Side-chain preferences of a nanobody against a cyanobacterial STAS domain

The nanobody covers a largely helical surface of a STAS domain-containing protein from Cyanobacteriota, where hydrophobic side chains lie among glycines and accessible backbone groups. CDR2 rests mainly against the helices, while CDR3 also follows an adjoining loop. All structures and effects on binding described here are computed rather than measured, with designs compared by a model's score for the interface.

Target sequence: MTHSSFLQDELKIVEQIDGDQVILKLNGALSVTTVPYFRQAVQPFIDRKLSAIVLDFEGVTKIVSRGVGAAIDMAVQAKKQGGKLRLENVGKYGRSLYIQGVHLVAEVPELEGFEP

Starting nanobody: QVQLQESGGGLVQPGGSLRLSCAASGFTVSDSNMSWVRQAPGEGREWVSYIFAYVDFIYYADSVKGRFTIARDNVKNTLYLLMDSLKSDDTAVYYCARYEVSDPDTDVLNVRLVWGQGTQVTVSS

Predicted structure:
């Protein structure tokens, strides 16, 4: 049986720690194949109880439903630890994230006052 | 073809209870992010409760916490909103909503929101 993996999406995450918060700059796709890597990258900062975990979406090229689900899950976990998840530079994904309820569990400054 | 049909609304006295139903066809409720949204006359829409397919988490608006319960019945493919201790401020048309995602690899830019027709809840004092 032949299985090609050259069509897999890629995700690169650049971390910038700033005191009691971290900025995770996402470059590439939040897809079925990269979401586990995304979760592994975020989880240690939740476990350290940082006051904020900032996800920078400027370099994001694709988000699938599991990617949205992962962001929601991480936001809920961060809140339980006394911190927060904040999504910045969501751009064209703003409406889609809003209607999927991300703003109910995470801070999304671009969506403050947004009406669909 | 995705369809949502709400029912169970009606006239109730303050302190009363109602169960709203949202019968779904064309998709499986257990696999979908779904919500209850209400709209009172002359007001904007308010997300009352949200249940997520991929996360063990349920959202309730502060105005309804402790009084309302969202639930799925996977056998009947139906979403419920159990409303207790109703107040006049709960008077509204209640809609269920579903996010249509046809493919796990589909970019969410293509996700669609589908609404039902709504069911009227009137809490008369």
């Amino acid at each position: 049986m032949t299985h090609s993996s050259f069509l897999q999406d890629e995700l690169k995450i650049v971390e910038q720690i700033d005191g009691d918060q971290v900025i995770l700059k996402l470059n590439g796709a939040l897809s079925v194949t990269t979401v586990p890597y995304f979760r592994q990258a975020v989880q240690p900062f939740i476990d350290r109880k940082l006051s904020a975990i900032v996800l920078d979406f400027e370099g994001v090229t694709k988000i699938v439903s599991r990617g949205v689900g992962a962001a929601i899950d991480m936001a809920v976990q961060a809140k339980k630890q006394g911190g927060k998840l904040r999504l910045e530079n969501v751009g064209k994904y703003g409406r889609s994230l809003y209607i999927q309820g991300v703003h109910l569990v995470a801070e999304v400054p671009e969506l403050e006052g947004f009406e669909p | 073809q995705v369809q949502l049909q709400e029912s169970g609304g009606g006239l109730v006295q303050p302190g009363g209870s109602l169960r709203l139903s949202c019968a779904a066809s064309g998709f499986t409720v257990s696999d979908s992010n779904m919500s209850w949204v209400r709209q009172a006359p002359g007001e904007g829409r308010e997300w009352v409760s949200y249940i997520f397919a991929y996360v063990d988490f349920i959202y309730y608006a502060d105005s309804v916490k402790g009084r309302f319960t969202i639930a799925r019945d996977n056998v009947k493919n139906t979403l419920y909103l159990l409303m207790d201790s109703l107040k006049s401020d709960d008077t509204a048309v209640y809609y269920c909503a579903r996010y249509e995602v046809s493919d796990p690899d589909t970019d969410v830019l293509n996700v669609r929101l589908v609404w039902g027709q709504g069911t009227q809840v009137t809490v008369s004092s």

Residues are numbered sequentially along each chain. Each design makes one change to the template, the best design so far, which is initially the starting nanobody.

1. F57V, in CDR2, leaves predicted binding about the same. Phe57 lies against target Val76 and Val105, whereas valine keeps Val76 and exchanges Val105 for Ile72. A smaller hydrophobic side chain appears adequate for this nonpolar patch, but the template keeps phenylalanine.

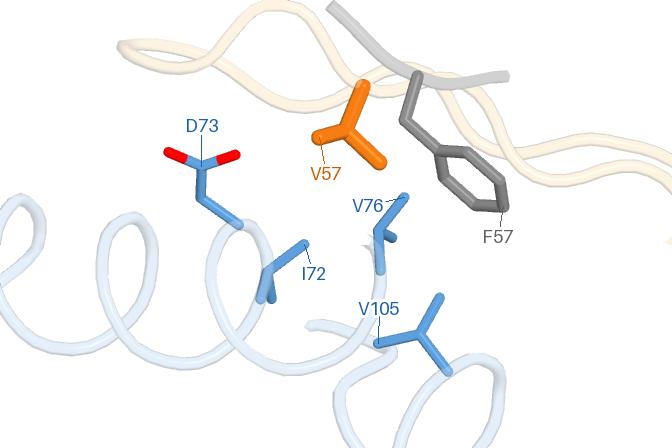
F57V is shown with the old side chain in gray, the new one in orange, and target Ile72, Asp73, Val76 and Val105 in blue. Throughout, dashed lines are the polar contacts of just the one model drawn; the description keeps to bonds found in a majority of the models.

2. V108Y, in CDR3, scores level with the template and is not kept. Both residues form backbone hydrogen bonds to target Ile63 and Ser96. Tyrosine adds hydrogen bonds to target Ser65 and Gln100 but gives up packing against Ile63 and Tyr93, so gains and losses may cancel.

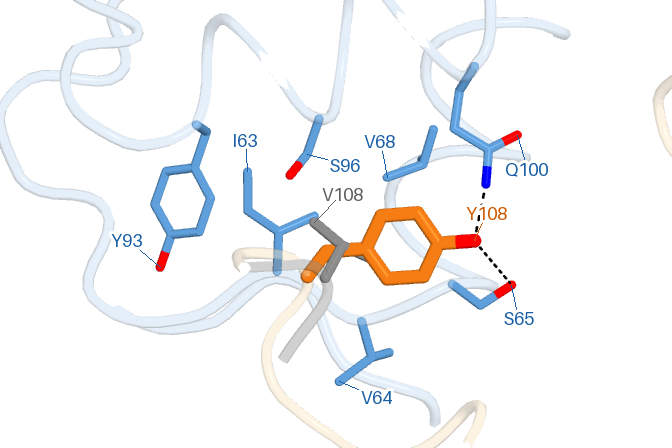
V108Y is shown among target Ile63, Ser65, Tyr93, Ser96 and Gln100.

3. Y59M, in CDR2, is predicted to weaken binding and is set aside. Methionine retains the contact with target Leu104 and also reaches Val105, while binder Val55 loses target Ile72. A flat, rigid ring may cover the leucine better than a flexible chain does.

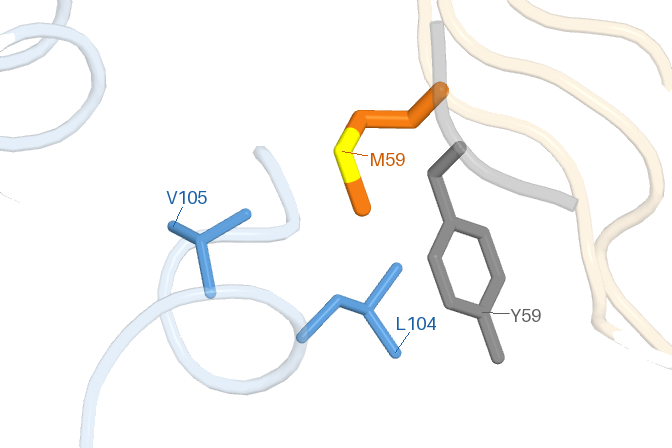
Y59M is shown beside target Leu104 and Val105.

4. D105N, in CDR3, makes no appreciable difference to the score, and aspartate stays. Either residue bonds to target Lys62 through its own backbone, which probably explains why removing the side-chain charge matters little.

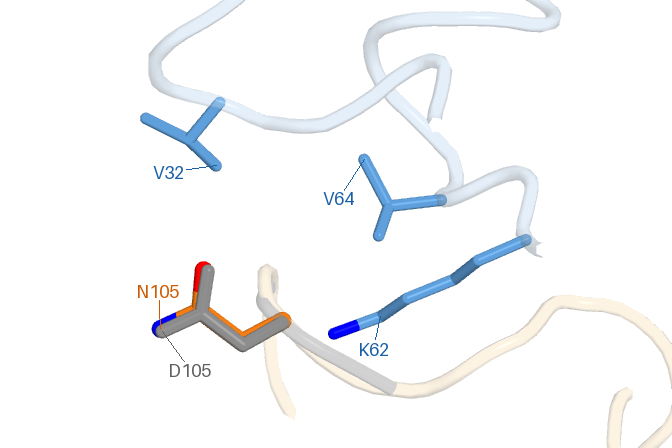
D105N is shown near target Val32, Lys62 and Val64.

5. With Y59W, predicted binding is essentially unchanged, and the template stands. Tryptophan covers target Leu104 as tyrosine does, suggesting that an aromatic face is useful here but that enlarging it adds little.

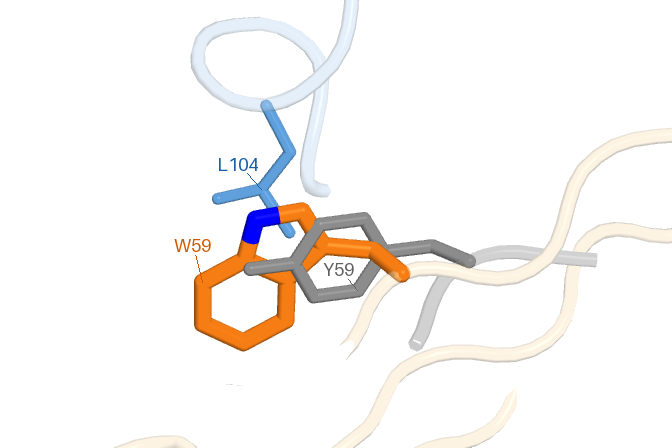
Y59W is shown against target Leu104.

6. N33H, in CDR1, is neutral by the score and is not adopted. Asparagine only grazes target Gln100, whereas histidine rests against it. Binder Val55 meanwhile loses target Ile72, and the closer CDR1 contact brings no net benefit.

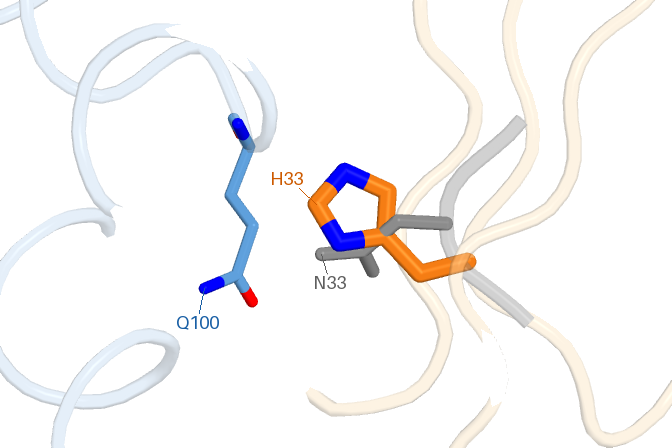
N33H is shown beside target Gln100.

7. F52W, in CDR2, is predicted to strengthen binding and enters the template. Tryptophan preserves the packing against target Ile72, extends over Gly101 and forms a hydrogen bond to the Gln100 backbone. The indole plausibly helps by pairing a broader surface with an NH donor that phenylalanine lacks. In the binder framework, Arg45 gains target Pro116, and Trp47 trades target Tyr98 for His103.

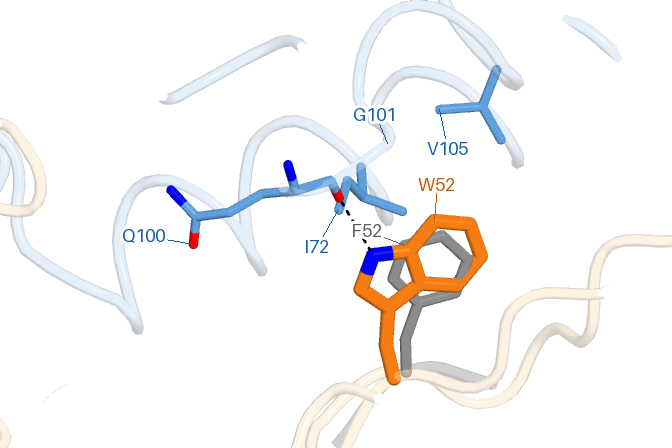
F52W is shown with target Ile72, Gln100, Gly101 and Val105.

8. L109W, in CDR3, scores about the same as the new template, so leucine remains. Both side chains lie against target Lys92 and Tyr93. Binder Ser102 gains a hydrogen bond to target Ser65, perhaps offset by binder Val108 losing target Val68 and Tyr93.

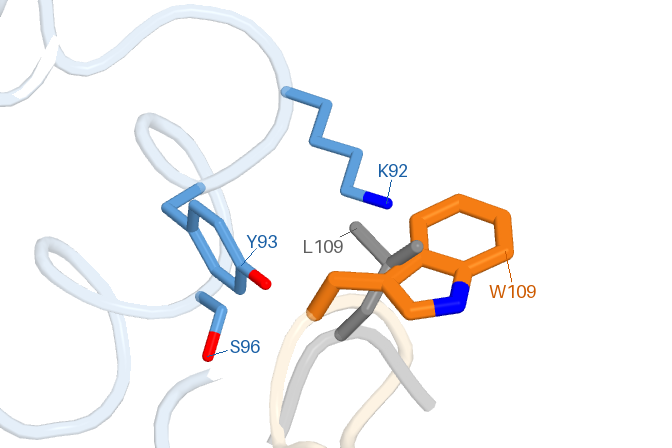
L109W is shown beside target Lys92, Tyr93 and Ser96.

9. Y59F has little effect on predicted binding and is not carried forward. Phenylalanine maintains the contact with target Leu104, so the tyrosine hydroxyl seems dispensable. Together with the methionine and tryptophan designs, this points to the ring as the useful feature.

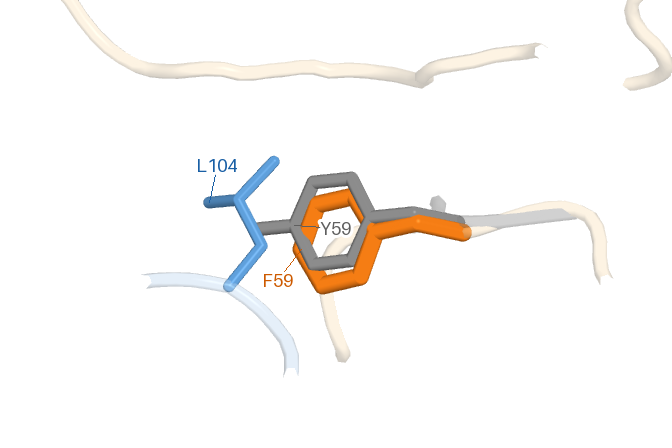
Y59F is shown against target Leu104.

10. P104D, in CDR3, is superior by the score and joins F52W in the template. Proline only brushes target Val32, Val64 and Ser65, and aspartate likewise skims Val32 and Val64, so direct contacts do not explain the gain. Replacing proline may free the loop to settle differently. Elsewhere, binder Trp47 regains target Tyr98, while binder Asp105 approaches the like-charged target Asp9.

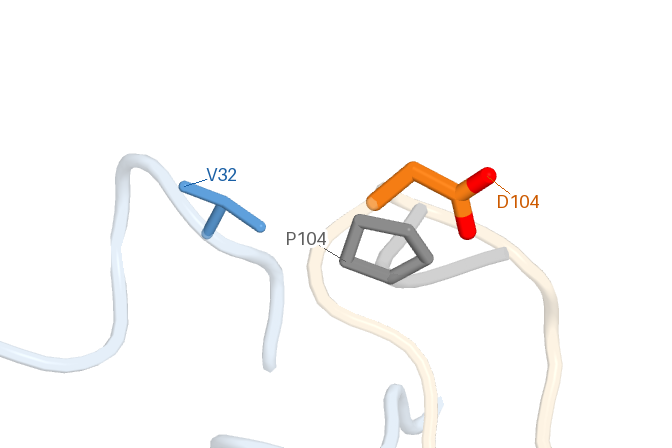
P104D is shown near target Val32.

11. V55W, in CDR2, is inferior by the score, and valine is retained. In the template, valine touches target Ile72, while tryptophan also spreads over Gly69 and Asp73. Despite the wider contact, the rigid indole may be too bulky so close to the helix.

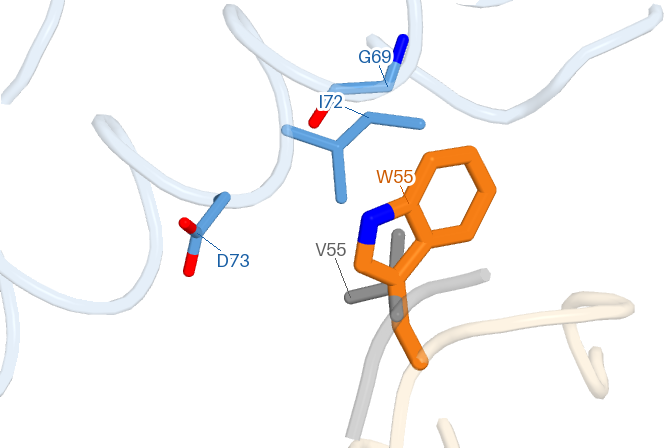
V55W is shown with target Gly69, Ile72 and Asp73.

12. Predicted binding weakens with Y99W, in CDR3, and the change is dropped. Both rings contact target Ile99 and Gln100, but tryptophan replaces a hydrogen bond to target Ser96 with one to the Ile99 backbone. Binder Val37 and Arg45 lose target Pro116, suggesting that the added bulk disturbs the framework's fit.

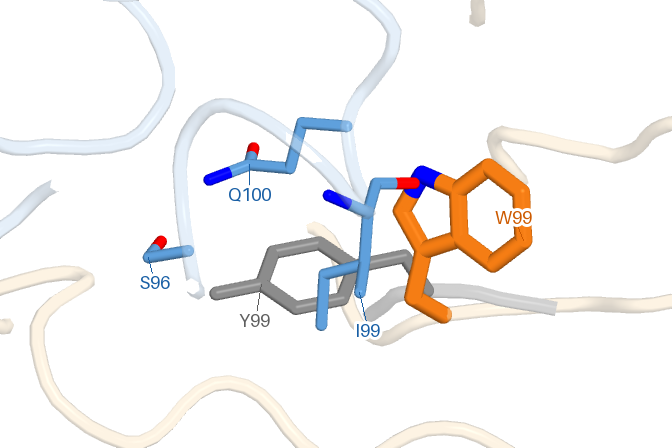
Y99W is shown with target Ser96, Ile99 and Gln100.

13. L109I is comparable to the template by the score and is not kept. Isoleucine meets target Lys92 and Tyr93 just as leucine and tryptophan do, so the exact hydrophobic shape appears unimportant. Binder Arg45 loses its hydrogen bond to the target Pro116 backbone without evident cost.

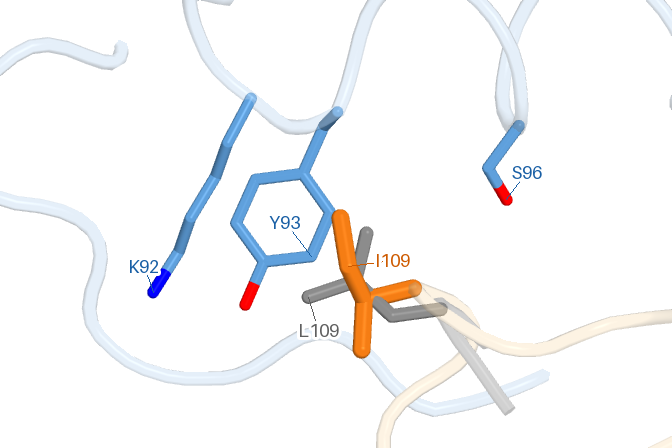
L109I is shown beside target Lys92, Tyr93 and Ser96.

14. W52T is predicted to weaken binding greatly, and tryptophan stays. Threonine makes no stable contact with the target, forfeiting the packing against Ile72 and Gly101 and the bond to the Gln100 backbone. Binder Val55 also loses target Ile72. The short side chain presumably cannot span the space that the indole fills.

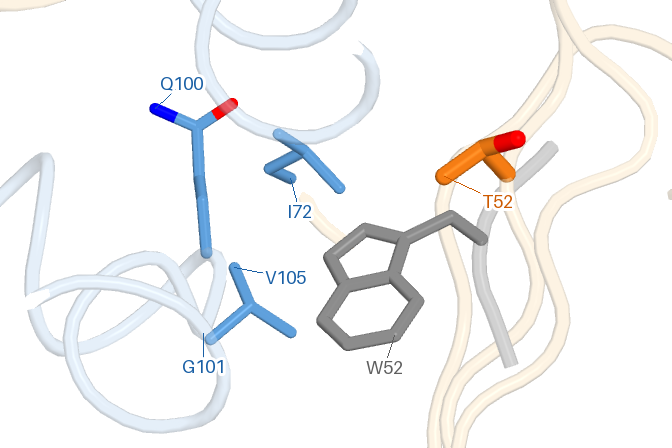
W52T is shown with target Ile72, Gln100, Gly101 and Val105.

15. V55M leaves the score much as it is, and the template is unchanged. Methionine keeps valine's contact with target Ile72 and adds Gly69. Unlike tryptophan, it does not press on target Asp73, and its flexibility may make the extra length tolerable.

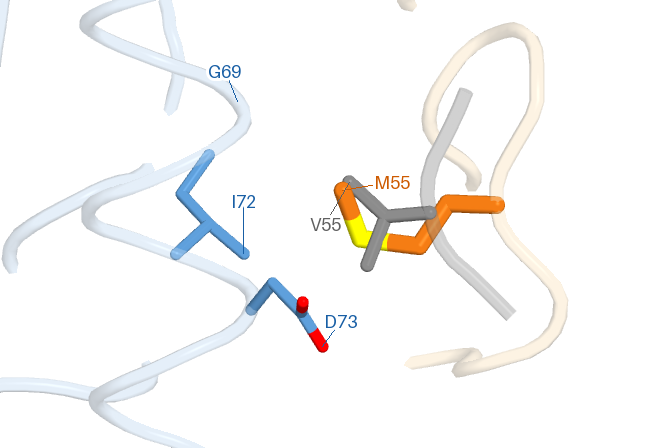
V55M is shown with target Gly69, Ile72 and Asp73.

16. Y50W, in CDR2, is inferior to the template by the score and is discarded. Tyrosine lies against target Gln100, Gly101 and Leu104 and forms hydrogen bonds to the backbone of Ile99 and Gln100. Tryptophan keeps the packing but loses these bonds, and some framework contacts with target Tyr98 and Pro116 also disappear. The tyrosine hydroxyl probably supplies a bonding geometry that the indole cannot reproduce.

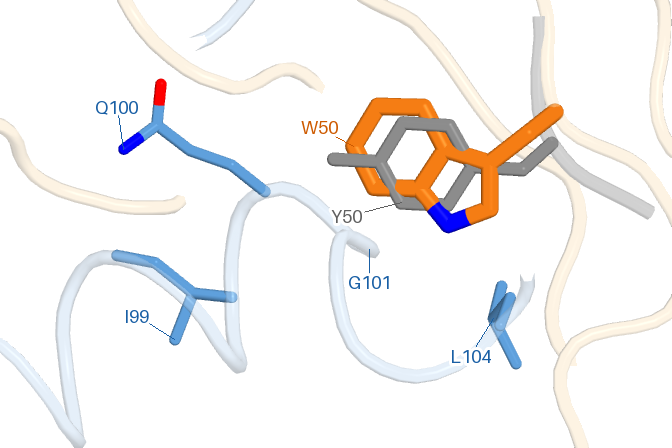
Y50W is shown among target Ile99, Gln100, Gly101 and Leu104.

17. Y99T is predicted to strengthen binding and is adopted. Threonine still contacts target Ile99 and Gln100, and bonds to the Ile99 backbone instead of Ser96. Tryptophan makes the same exchange yet scores worse, so smaller size is the likelier explanation. CDR3 may sit closer as a result: binder Ser102 gains a hydrogen bond to the target Ser65 backbone, and binder Val111 reaches target Gln100. Binder Asp105 also moves clear of target Asp9.

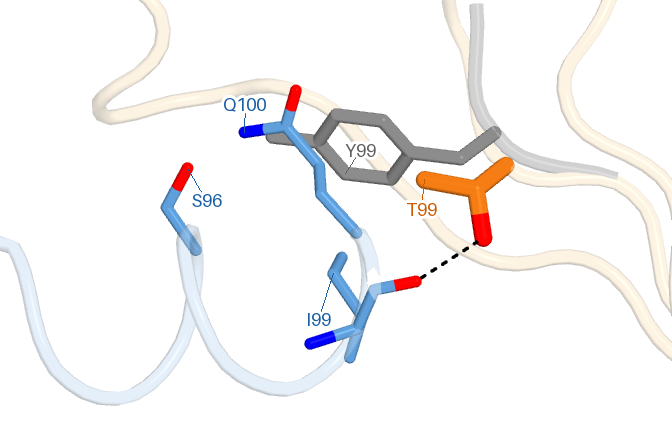
Y99T is shown with target Ser96, Ile99 and Gln100.

The best design overall is F52W/P104D/Y99T, which is far superior to the start by the score and has a confidently predicted interface. In this complex, binder Asp104 touches target Val32 and forms a salt bridge with target Arg66, although that bridge is not seen when P104D is first introduced.

Final nanobody: QVQLQESGGGLVQPGGSLRLSCAASGFTVSDSNMSWVRQAPGEGREWVSYIWAYVDFIYYADSVKGRFTIARDNVKNTLYLLMDSLKSDDTAVYYCARTEVSDDDTDVLNVRLVWGQGTQVTVSS

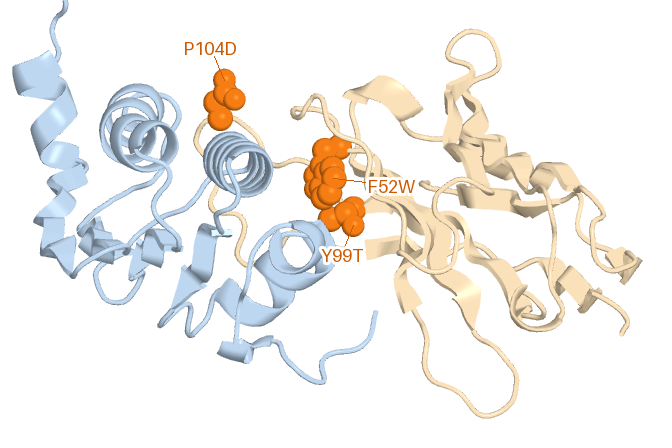
The final complex is shown with the target in pale blue, the binder in pale orange, and the F52W/P104D/Y99T side chains as orange spheres.

The predictions favor a binder that covers the target's hydrophobic helical surface while hydrogen bonding to the backbone around Ile99 and Gln100. In CDR2, this means tryptophan at 52 over target Ile72 and Gly101, tyrosine at 50 to reach the backbone, an aromatic ring at 59 against target Leu104, and a modest or flexible hydrophobic residue at 55. In CDR3, compact threonine is preferred at 99 and aspartate over proline at 104, while the backbone at 108 pairs with target Ile63. Binder positions 33, 57, 105, 108 and 109 tolerate the alternatives tried. The changes to avoid are tryptophan at 50, 55 or 99, methionine at 59 and, above all, a short side chain such as threonine at 52.